# Side-chain swaps in an antibody Fv against a HEPN domain-containing protein

The target, a HEPN domain-containing protein from unclassified Roseateles: MSVSSRNLFTLARSLSTSTDEATLRAAISRAYYAAYHRCLDWERQLPRRGSDTGVHGVHACLISRLESPHRHCSPLQAQRSKAIGKQLREQRDRRTFADYSIHGHLPRQFVSAQLTSTADLLKQCDQSNGSPRSGKRRTR

The starting Fv, numbered sequentially along each chain: VH: QVKLQQSGAEFVKAGASVKLSCKTSGYTFTDINIHWVKQSPGQGLEWIGEIDNGKGKTNYNQKFKGKATLTVDKSSSTAYMHLNSLTSEDSAVYYCTSMLNLRISWGQGTTVTVSS VL: DIELTQSPLSLPVSLGDQASISCTSSQSLQISEDLSLLHWYLQKPGQSPKLLIYTASNRASGVPDRFSGSGSGTDFTLKISRVEAADLGIYFCSQILQLPWTFGGGTKLEIK

The predicted pose of the binder on its target:
């Protein structure tokens, strides 16, 4: 059994109708993981990974690579990679607050901001990178 | 992005009350919290309290309980702070603020001057 | 309440100098390996605070790269590599880990 990024986002939207703060914090977390996993898949379509030199942790590394695209990326690929990385960083920071700042008061706009940001990021990742033909990328 | 537009300067006598306003735009009003901050020369920056614009739930700094009352009017997308029983110690600049993406947006501030 | 202590309270400089401002928290502001909930602001006379650095090390939009923030946990530093006249004013740190939000006492950056 497996789940898609869209399944995680659907769960997040379902949880977001709650009045319970713990449930709303879970909604933010599920939406973030939908975005995170979709970005991992999107990154695989690039000709080369970006740089995560000196960075630790799978979330921070992905964000660093997206924000620092490889020079083999086309200008459009590089621009999109940087934009996606910046958005993912902001979503990761909201999720980190929601998951770990348990004594803090959750800002109300975090729920709506996260859901909107995740929807936008999933849409951006679904857009074509402009591959010229259905030939394979050059790989080895 | 949240935009916060505050009401104009207030010049009031000690013992009176004042109601400060904070009109919001650029985001769904009922989806945000508005925080209020006092800035005075002797005390610096002090958090007064917050209000959940959707539910009206408030949190107050203990120092300002009884002094400040936070309310909202959803129909005008405006948050209010009422300050009662004013003294010279209440003379300050008052900011409304809101947090989005772990960053705080500030209104332009409202100066309150209390004369004896 | 979380107390934030800034040092120095006054920092006289010549234009072009490096400036360094410290903020120390009474308890950790760190919520993950790379996220501490501390902000830096510059306030000029008659203006609202302007965000410079959020979450210890991230520059706000439009902030020059001569501004840098560092530190985690309880000890944080704001550095200005080459002070310009536009940088003069009062610098505050603040924390958003918990309510009440609290602020440092300020550091006045001024010409010698």
């Amino acid at each position: 059994m497996s789940v898609s990024s869209r399944n995680l986002f659907t769960l997040a939207r379902s949880l977001s109708t709650s009045t319970d703060e713990a449930t709303l914090r879970a909604a933010i977390s599920r939406a973030y993981y939908a975005a995170y996993h979709r970005c991992l898949d999107w990154e695989r379509q690039l000709p080369r990974r970006g740089s995560d030199t000196g960075v630790h942790g799978v979330h921070a590394c992905l964000i660093s690579r997206l924000e620092s695209p490889h020079r083999h990326c086309s200008p459009l690929q590089a621009q999109r990679s940087k934009a996606i990385g910046k958005q993912l960083r902001e979503q990761r920071d909201r999720r980190t607050f929601a998951d770990y700042s348990i004594h803090g008061h959750l800002p109300r706009q975090f729920v709506s901001a996260q859901l909107t940001s995740t929807a936008d990021l999933l849409k951006q990742c679904d857009q074509s990178n402009g591959s010229p033909r259905s030939g394979k990328r050059r790989t080895r | 992005q949240v935009k916060l537009q505050q009401s104009g300067a207030e010049f009031v006598k000690a013992g009176a009350s004042v109601k400060l306003s904070c009109k919001t735009s650029g985001y769904t009003f009922t989806d945000i919290n508005i925080h209020w901050v006092k800035q005075s020369p002797g005390q610096g920056l002090e958090w007064i309290g917050e209000i959940d614009n959707g539910k009206g739930k408030t949190n107050y700094n203990q120092k300002f309980k009884g002094k400040a009352t936070l309310t909202v009017d959803k129909s005008s997308s405006t948050a209010y702070m009422h300050l009662n029983s004013l003294t010279s110690e209440d003379s300050a600049v008052y900011y409304c603020t809101s947090m989005l993406n772990l960053r705080i947006s500030w209104g332009q501030g409202t100066t309150v001057t209390v004369s004896s | 309440d979380i107390e934030l202590t800034q040092s120095p309270l006054s920092l006289p400089v010549s234009l072009g100098d490096q400036a360094s401002i410290s903020c120390t928290s009474s308890q950790s502001l760190q919520i993950s390996e790379d996220l501490s909930l501390l902000h830096w602001y510059l306030q000029k006379p008659g203006q609202s605070p302007k965000l410079l650095i959020y979450t210890a090390s991230n520059r706000a939009s439009g902030v020059p790269d001569r501004f840098s923030g560092s530190g985690s946990g309880t000890d944080f530093t704001l550095k200005i590599s080459r002070v310009e006249a536009a940088d003069l004013g009062i610098y505050f740190c603040s924390q958003i880990l918990q309510l009440p939000w609290t602020f440092g006492g300020g550091t006045k950056l001024e010409i010698k």

All structures here are computer models, and the binding outcomes are predicted from them rather than measured.

## 1. Light-chain L97T and L99S

Both swaps replace a CDR-L3 leucine with a small polar residue. L97 grazes target S101 and G104, while L99 rests against target H105.

The predicted effect on binding is unfavorable, so the starting design remains the current lead. The variant cannot be placed reliably on the target. Losing nonpolar surface beside this target loop is a plausible cause.

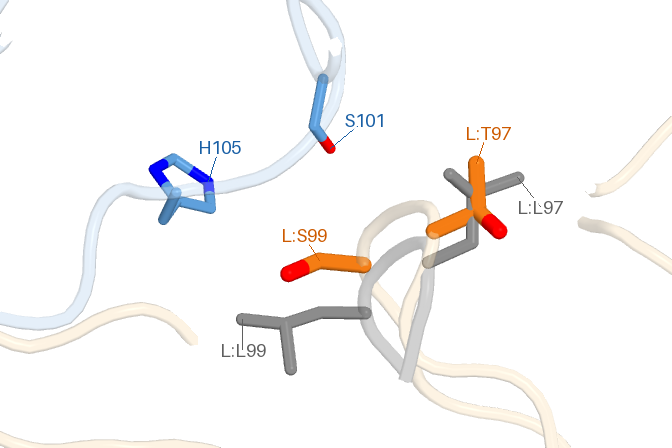
Light-chain L97T and L99S near target S101 and H105, with old side chains gray, new ones orange and target residues blue. In every panel, a dashed line is a polar contact in that particular model; the description keeps to bonds found in a majority of the models.

## 2. Heavy-chain I32L and light-chain I31L

Heavy-chain I32, in CDR-H1, lies against target Q109. Light-chain I31, in CDR-L1, covers target T96 and F97.

The swaps are predicted to leave binding about as potent as before, and neither is kept. Light-chain L31 extends its contacts to target Y100 and S101, while heavy-chain L32 loses steady contact. Moving the side-chain branch may produce a gain and a loss that cancel.

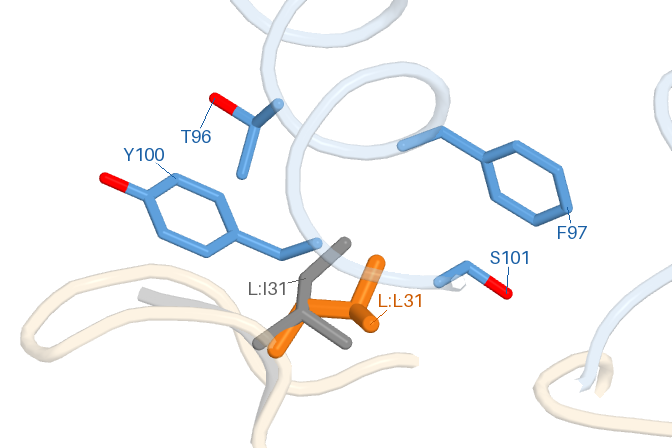
Light-chain I31L with target T96, F97, Y100 and S101.

## 3. Heavy-chain D31S and light-chain D34W

Heavy-chain D31 makes a backbone-to-backbone hydrogen bond with target Q109. Light-chain D34 forms a salt bridge with target R92.

Against the current lead, this variant likely loses on binding, and its position on the target is uncertain. Serine could still make the backbone bond, whereas tryptophan gives up the charge pair and adds bulk. That makes D34W the more natural suspect, though it is not tested alone.

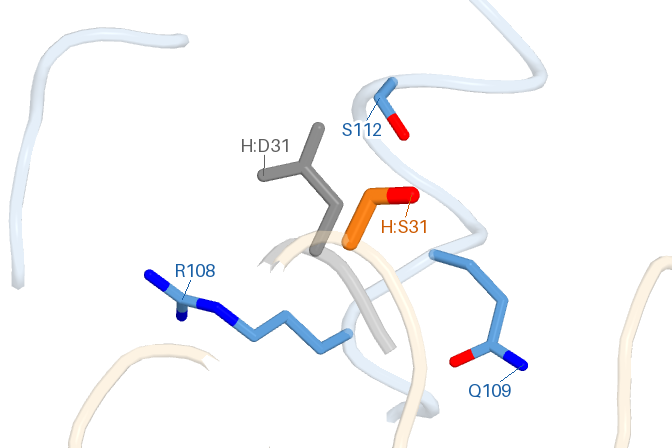
Heavy-chain D31S, laid onto the earlier design's pose, with target R108, Q109 and S112.

## 4. Light-chain E33Q and L99N

Light-chain E33 has no lasting contact with the target, and light-chain L99 leans on target H105.

The computed outcome is negative for binding, with no dependable model of the complex. As in variant 1, a small polar residue may be a poor substitute for leucine against the histidine ring. Removing a negative charge near the target's arginines could also matter.

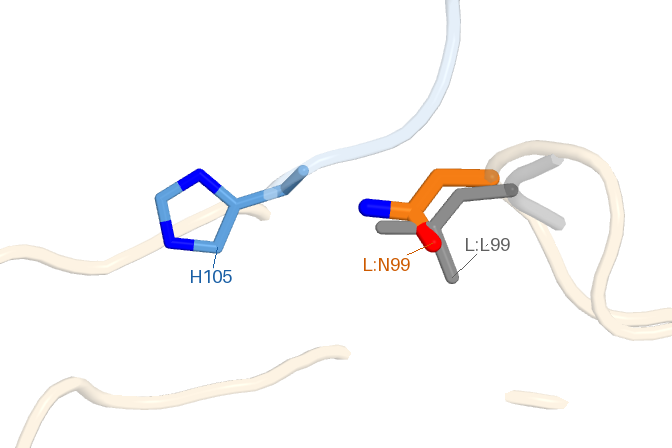
Light-chain L99N beside target H105.

## 5. Heavy-chain Y27E and light-chain S32N

Heavy-chain Y27 hydrogen-bonds to target S112 and the backbone of target A113. Light-chain S32 only brushes target T96.

The prediction for this pair is strongly unfavorable, and no trustworthy binding arrangement emerges. Glutamate lacks tyrosine's reach, ring and hydrogen-bond-donating hydroxyl, so it probably cannot maintain the hold on this helix. A contribution from S32N remains possible.

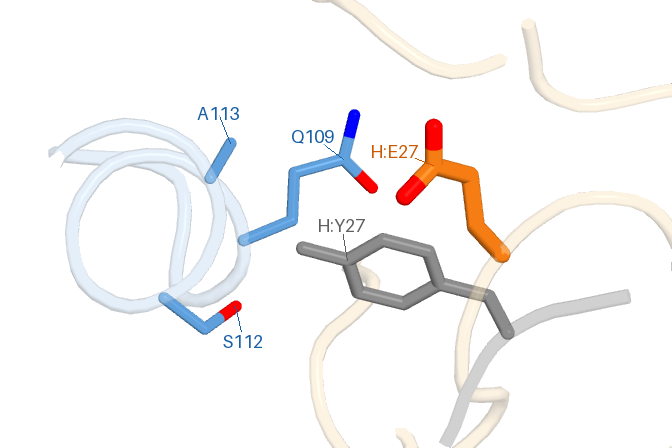
Heavy-chain Y27E with target Q109, S112 and A113.

## 6. Heavy-chain D52Y and L100I

Heavy-chain D52, in CDR-H2, lies against target R108 and forms a salt bridge with it. Heavy-chain L100, in CDR-H3, contacts target Q109.

The swaps render the binder more potent in the prediction, and this variant becomes the current lead. Y52 gives up the salt bridge but stays against R108, while I100 keeps the Q109 contact. Heavy-chain K55 no longer sits near the like-charged R108. Hydrogen bonds to Q109 appear from heavy-chain Y27 and the N101 backbone, as one from the M99 backbone disappears.

An aromatic ring can be a good partner for arginine's flat, charged tip, which may offset the lost salt bridge. Either swap could be behind the gain.

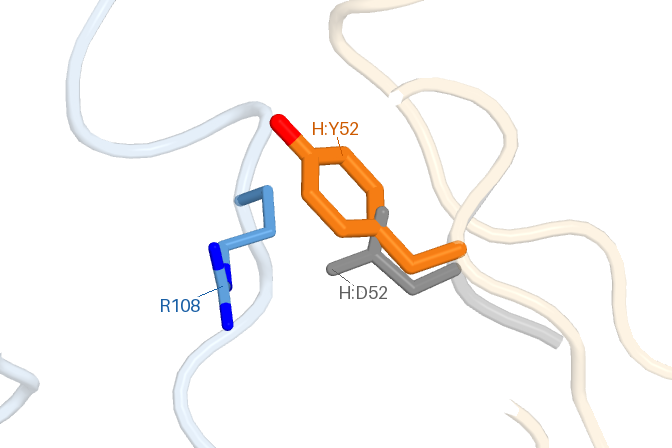
Heavy-chain D52Y beside target R108.

## 7. Heavy-chain Y52I and R103K

Heavy-chain Y52 rests against target R108, and heavy-chain R103 makes a salt bridge with target E90.

Against the current lead, this variant likely loses heavily on binding. Its complex is too uncertain to read contacts from. Isoleucine offers R108 neither aspartate's charge nor tyrosine's ring. Lysine stays positive but is shorter than arginine and may grip E90 less well.

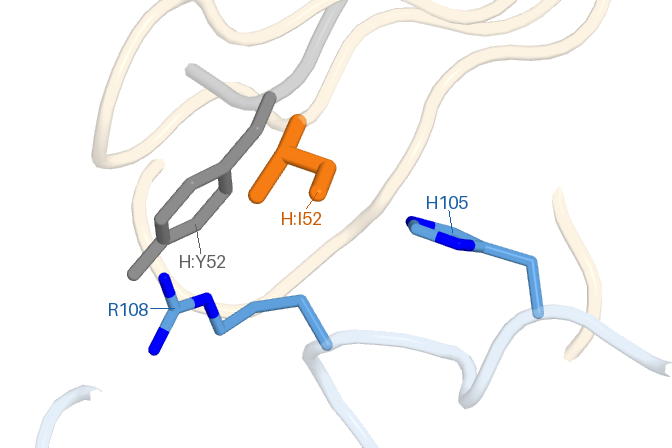
Heavy-chain Y52I with target H105 and R108.

## 8. Heavy-chain D31V and light-chain I31Y

Heavy-chain D31 bonds to target Q109 through the backbone, and light-chain I31 sits on target T96 and F97.

The computed outcome is sharply negative for binding, and the variant finds no convincing placement. Tyrosine may be too bulky for a spot that accommodates isoleucine or leucine. Valine, branched close to the backbone, might also disturb CDR-H1.

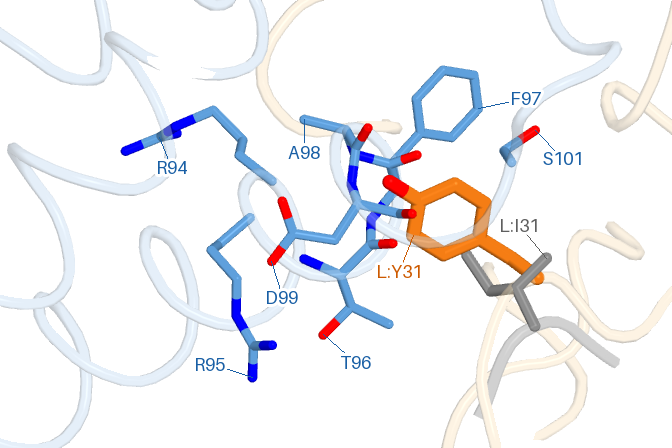
Light-chain I31Y, laid onto the earlier design's pose, with target R94 through D99 and S101.

## 9. Heavy-chain I32L and light-chain N58R

Heavy-chain I32 touches target Q109. Light-chain N58, in CDR-L2, makes no persistent contact.

The predicted effect is favorable, and both swaps enter the current lead. R58 reaches target D93 to form a salt bridge, despite approaching the positively charged target R89 and R92. L32 only skims Q109, and heavy-chain D31 gains a hydrogen bond to target S112. The new charge pair is an attractive explanation, since I32L brought no net gain in variant 2, although its partner swap there was different.

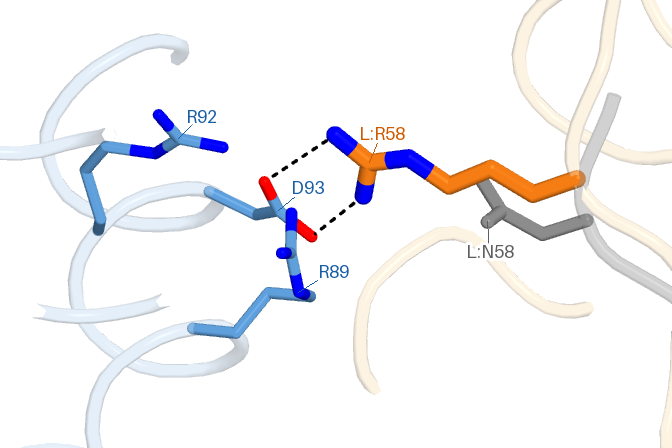
Light-chain N58R with target R89, R92 and D93.

## 10. Heavy-chain N101L and light-chain L99H

The backbone of heavy-chain N101 hydrogen-bonds to target Q109, and light-chain L99 lies against target H105.

These swaps are predicted to make the binder far less potent. L101 presses against target E90 and R94 and lacks the Q109 bond. H99 still meets H105, and heavy-chain D31 gains contact with Q109. A greasy side chain probably suits this charged patch less well than asparagine, though the histidine may share the blame.

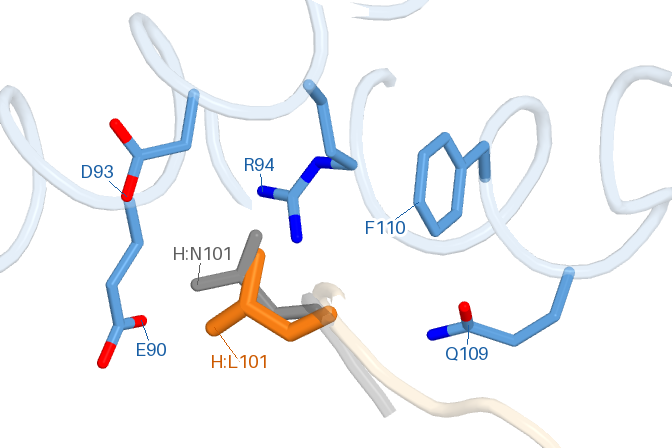
Heavy-chain N101L with target E90, D93, R94, Q109 and F110.

## 11. Heavy-chain L102F and light-chain I31L

Heavy-chain L102 nestles among target D93, F97 and F110. Light-chain I31 contacts target T96 and F97.

Against the current lead, this variant likely wins on binding, and it takes over with both swaps. F102 keeps leucine's neighbors and adds target R94. Light-chain L31 trades T96 for target Y100 and S101 while staying on F97. The larger ring plausibly fills the space by the target's phenylalanines more completely, and L31 may help too.

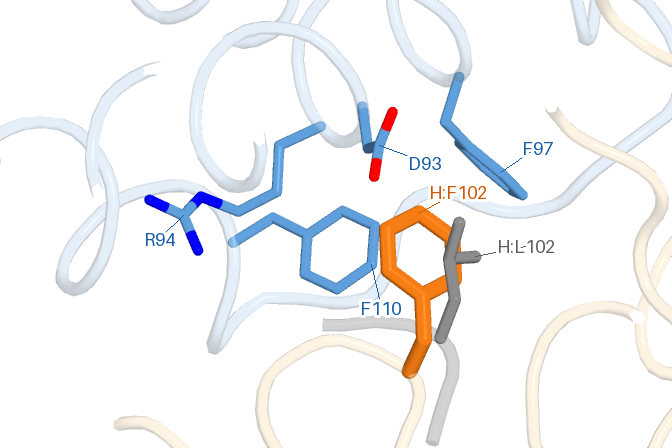
Heavy-chain L102F with target D93, R94, F97 and F110.

## 12. Heavy-chain I100Y and light-chain L97F

Heavy-chain I100 lies against target Q109. Light-chain L97 lightly touches target F97, S101 and G104.

The computed outcome is roughly flat for binding, so the current lead stands. Heavy-chain Y100 keeps the Q109 contact, and the light-chain phenylalanine only grazes S101 and G104. Heavy-chain Y27 switches its hydrogen bond from Q109 to target S112, and heavy-chain E50 gains one to target H105. Both rings seem to fit without adding much useful contact.

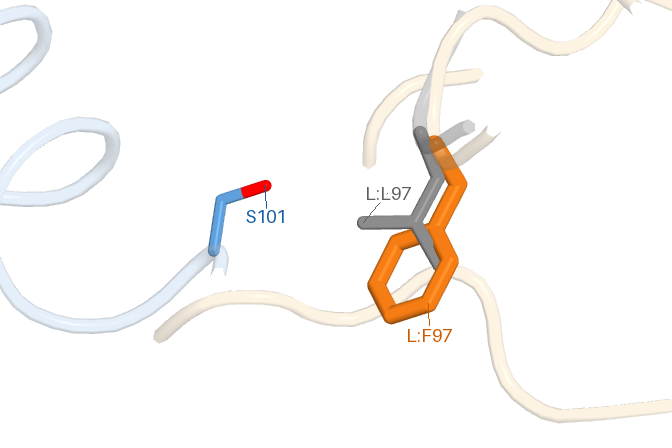
Light-chain L97F near target S101.

## 13. Heavy-chain M99Y and light-chain S32Q

Heavy-chain M99 fits against target P107 and F110, while light-chain S32 makes glancing contact with target T96.

The predicted effect is unfavorable. Y99 retains methionine's neighbors and adds a backbone hydrogen bond to target Q109, as does heavy-chain N33. Light-chain Q32 reaches target Y100. However, heavy-chain I100 and Y27 come away from Q109, with Y27 bonding to target S112 and A113 instead. The rigid ring may displace nearby loops, but these mixed changes do not clearly explain the loss.

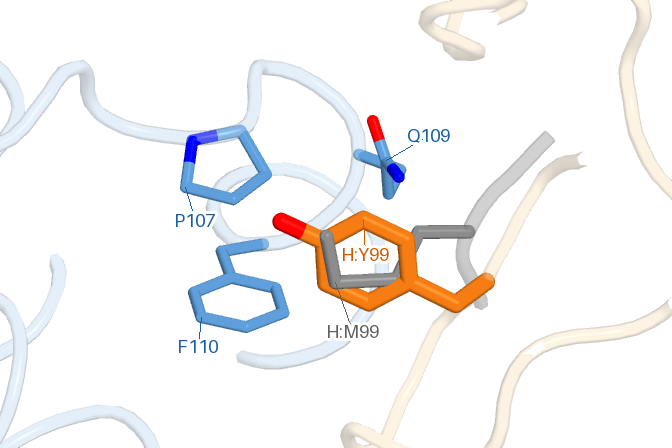
Heavy-chain M99Y with target P107, Q109 and F110.

## 14. Heavy-chain F102L and light-chain L31E

Heavy-chain F102 contacts target D93, R94, F97 and F110. Light-chain L31 contacts target F97, Y100 and S101.

The swaps render the binder much less potent in the prediction. L102 loses R94, E31 retains only Y100, and heavy-chain L32 leaves target Q109. New contacts elsewhere, including a salt bridge from light-chain E33 to target R92, do not make up the difference. Both swaps remove nonpolar surface around target F97, a likely source of the loss.

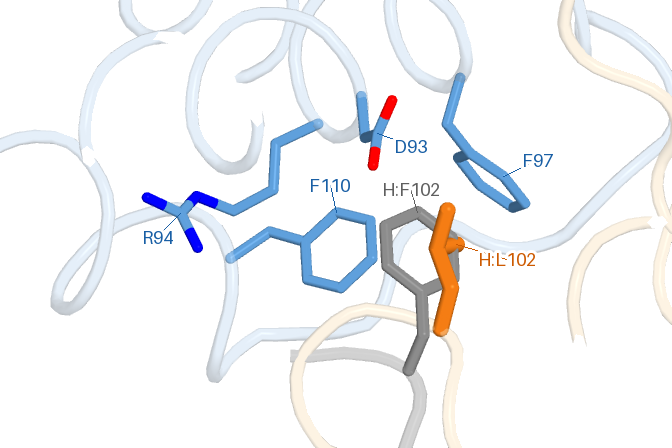
Heavy-chain F102L with target D93, R94, F97 and F110.

## 15. Heavy-chain L32I and F102L

Heavy-chain L32 rests against target Q109, and heavy-chain F102 sits among target D93, R94, F97 and F110.

Against the current lead, this variant likely loses by a wide margin. I32 keeps the Q109 contact, but L102 again misses R94, and heavy-chain N101 loses its hydrogen bonds to Q109. F102L is shared with variant 14, which points to the ring's importance without isolating it.

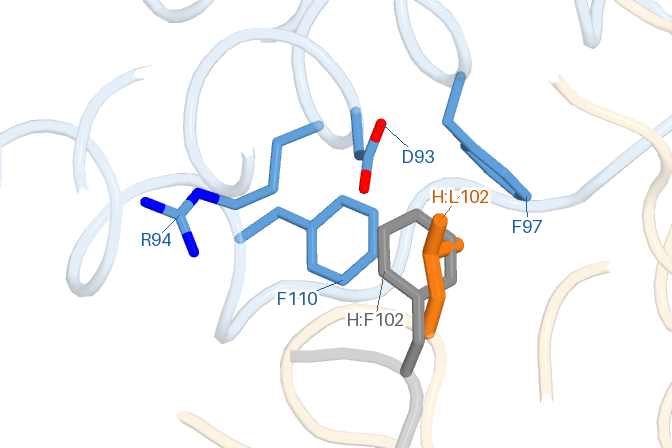
Heavy-chain F102L alongside target D93, R94, F97 and F110.

## The final design and what the target wants

Variant 11 is the best overall, with a confidently modeled interface and far better predicted binding than the start. It carries heavy-chain I32L, D52Y, L100I and L102F, plus light-chain I31L and N58R.

Its sequence: VH: QVKLQQSGAEFVKAGASVKLSCKTSGYTFTDLNIHWVKQSPGQGLEWIGEIYNGKGKTNYNQKFKGKATLTVDKSSSTAYMHLNSLTSEDSAVYYCTSMINFRISWGQGTTVTVSS VL: DIELTQSPLSLPVSLGDQASISCTSSQSLQLSEDLSLLHWYLQKPGQSPKLLIYTASRRASGVPDRFSGSGSGTDFTLKISRVEAADLGIYFCSQILQLPWTFGGGTKLEIK

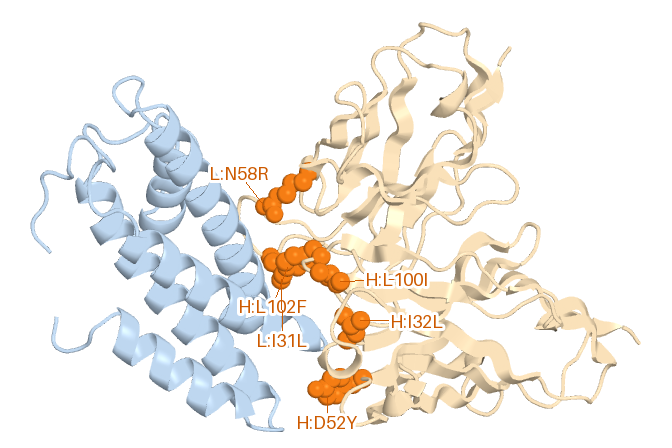
The whole final complex, with the target pale blue, the binder pale orange and side chains that differ from the start as orange spheres.

Because the swaps come in pairs, each position's preference is an inference. Around target F97 and F110, the predictions favor close nonpolar contact: phenylalanine at heavy-chain 102, methionine at heavy-chain 99, and leucine at light-chain 31, supported by light-chain L35 and L37. Light-chain L99 suits target H105.

Around target R108, Q109 and S112, they favor tyrosines at heavy-chain 27 and 52, with heavy-chain D31 and N101 supplying further hydrogen bonds. Heavy-chain 100 tolerates several large side chains against Q109. The charged helix face is best matched by heavy-chain R103 for target E90, light-chain D34 for target R89 and R92, and light-chain R58 for target D93.

The predictions argue against shrinking heavy-chain F102, putting tyrosine or glutamate at light-chain 31, or making light-chain 99 polar. They also disfavor replacing the heavy-chain tyrosines as tried here, making heavy-chain 101 greasy, or disturbing the salt bridges to target E90 and R92.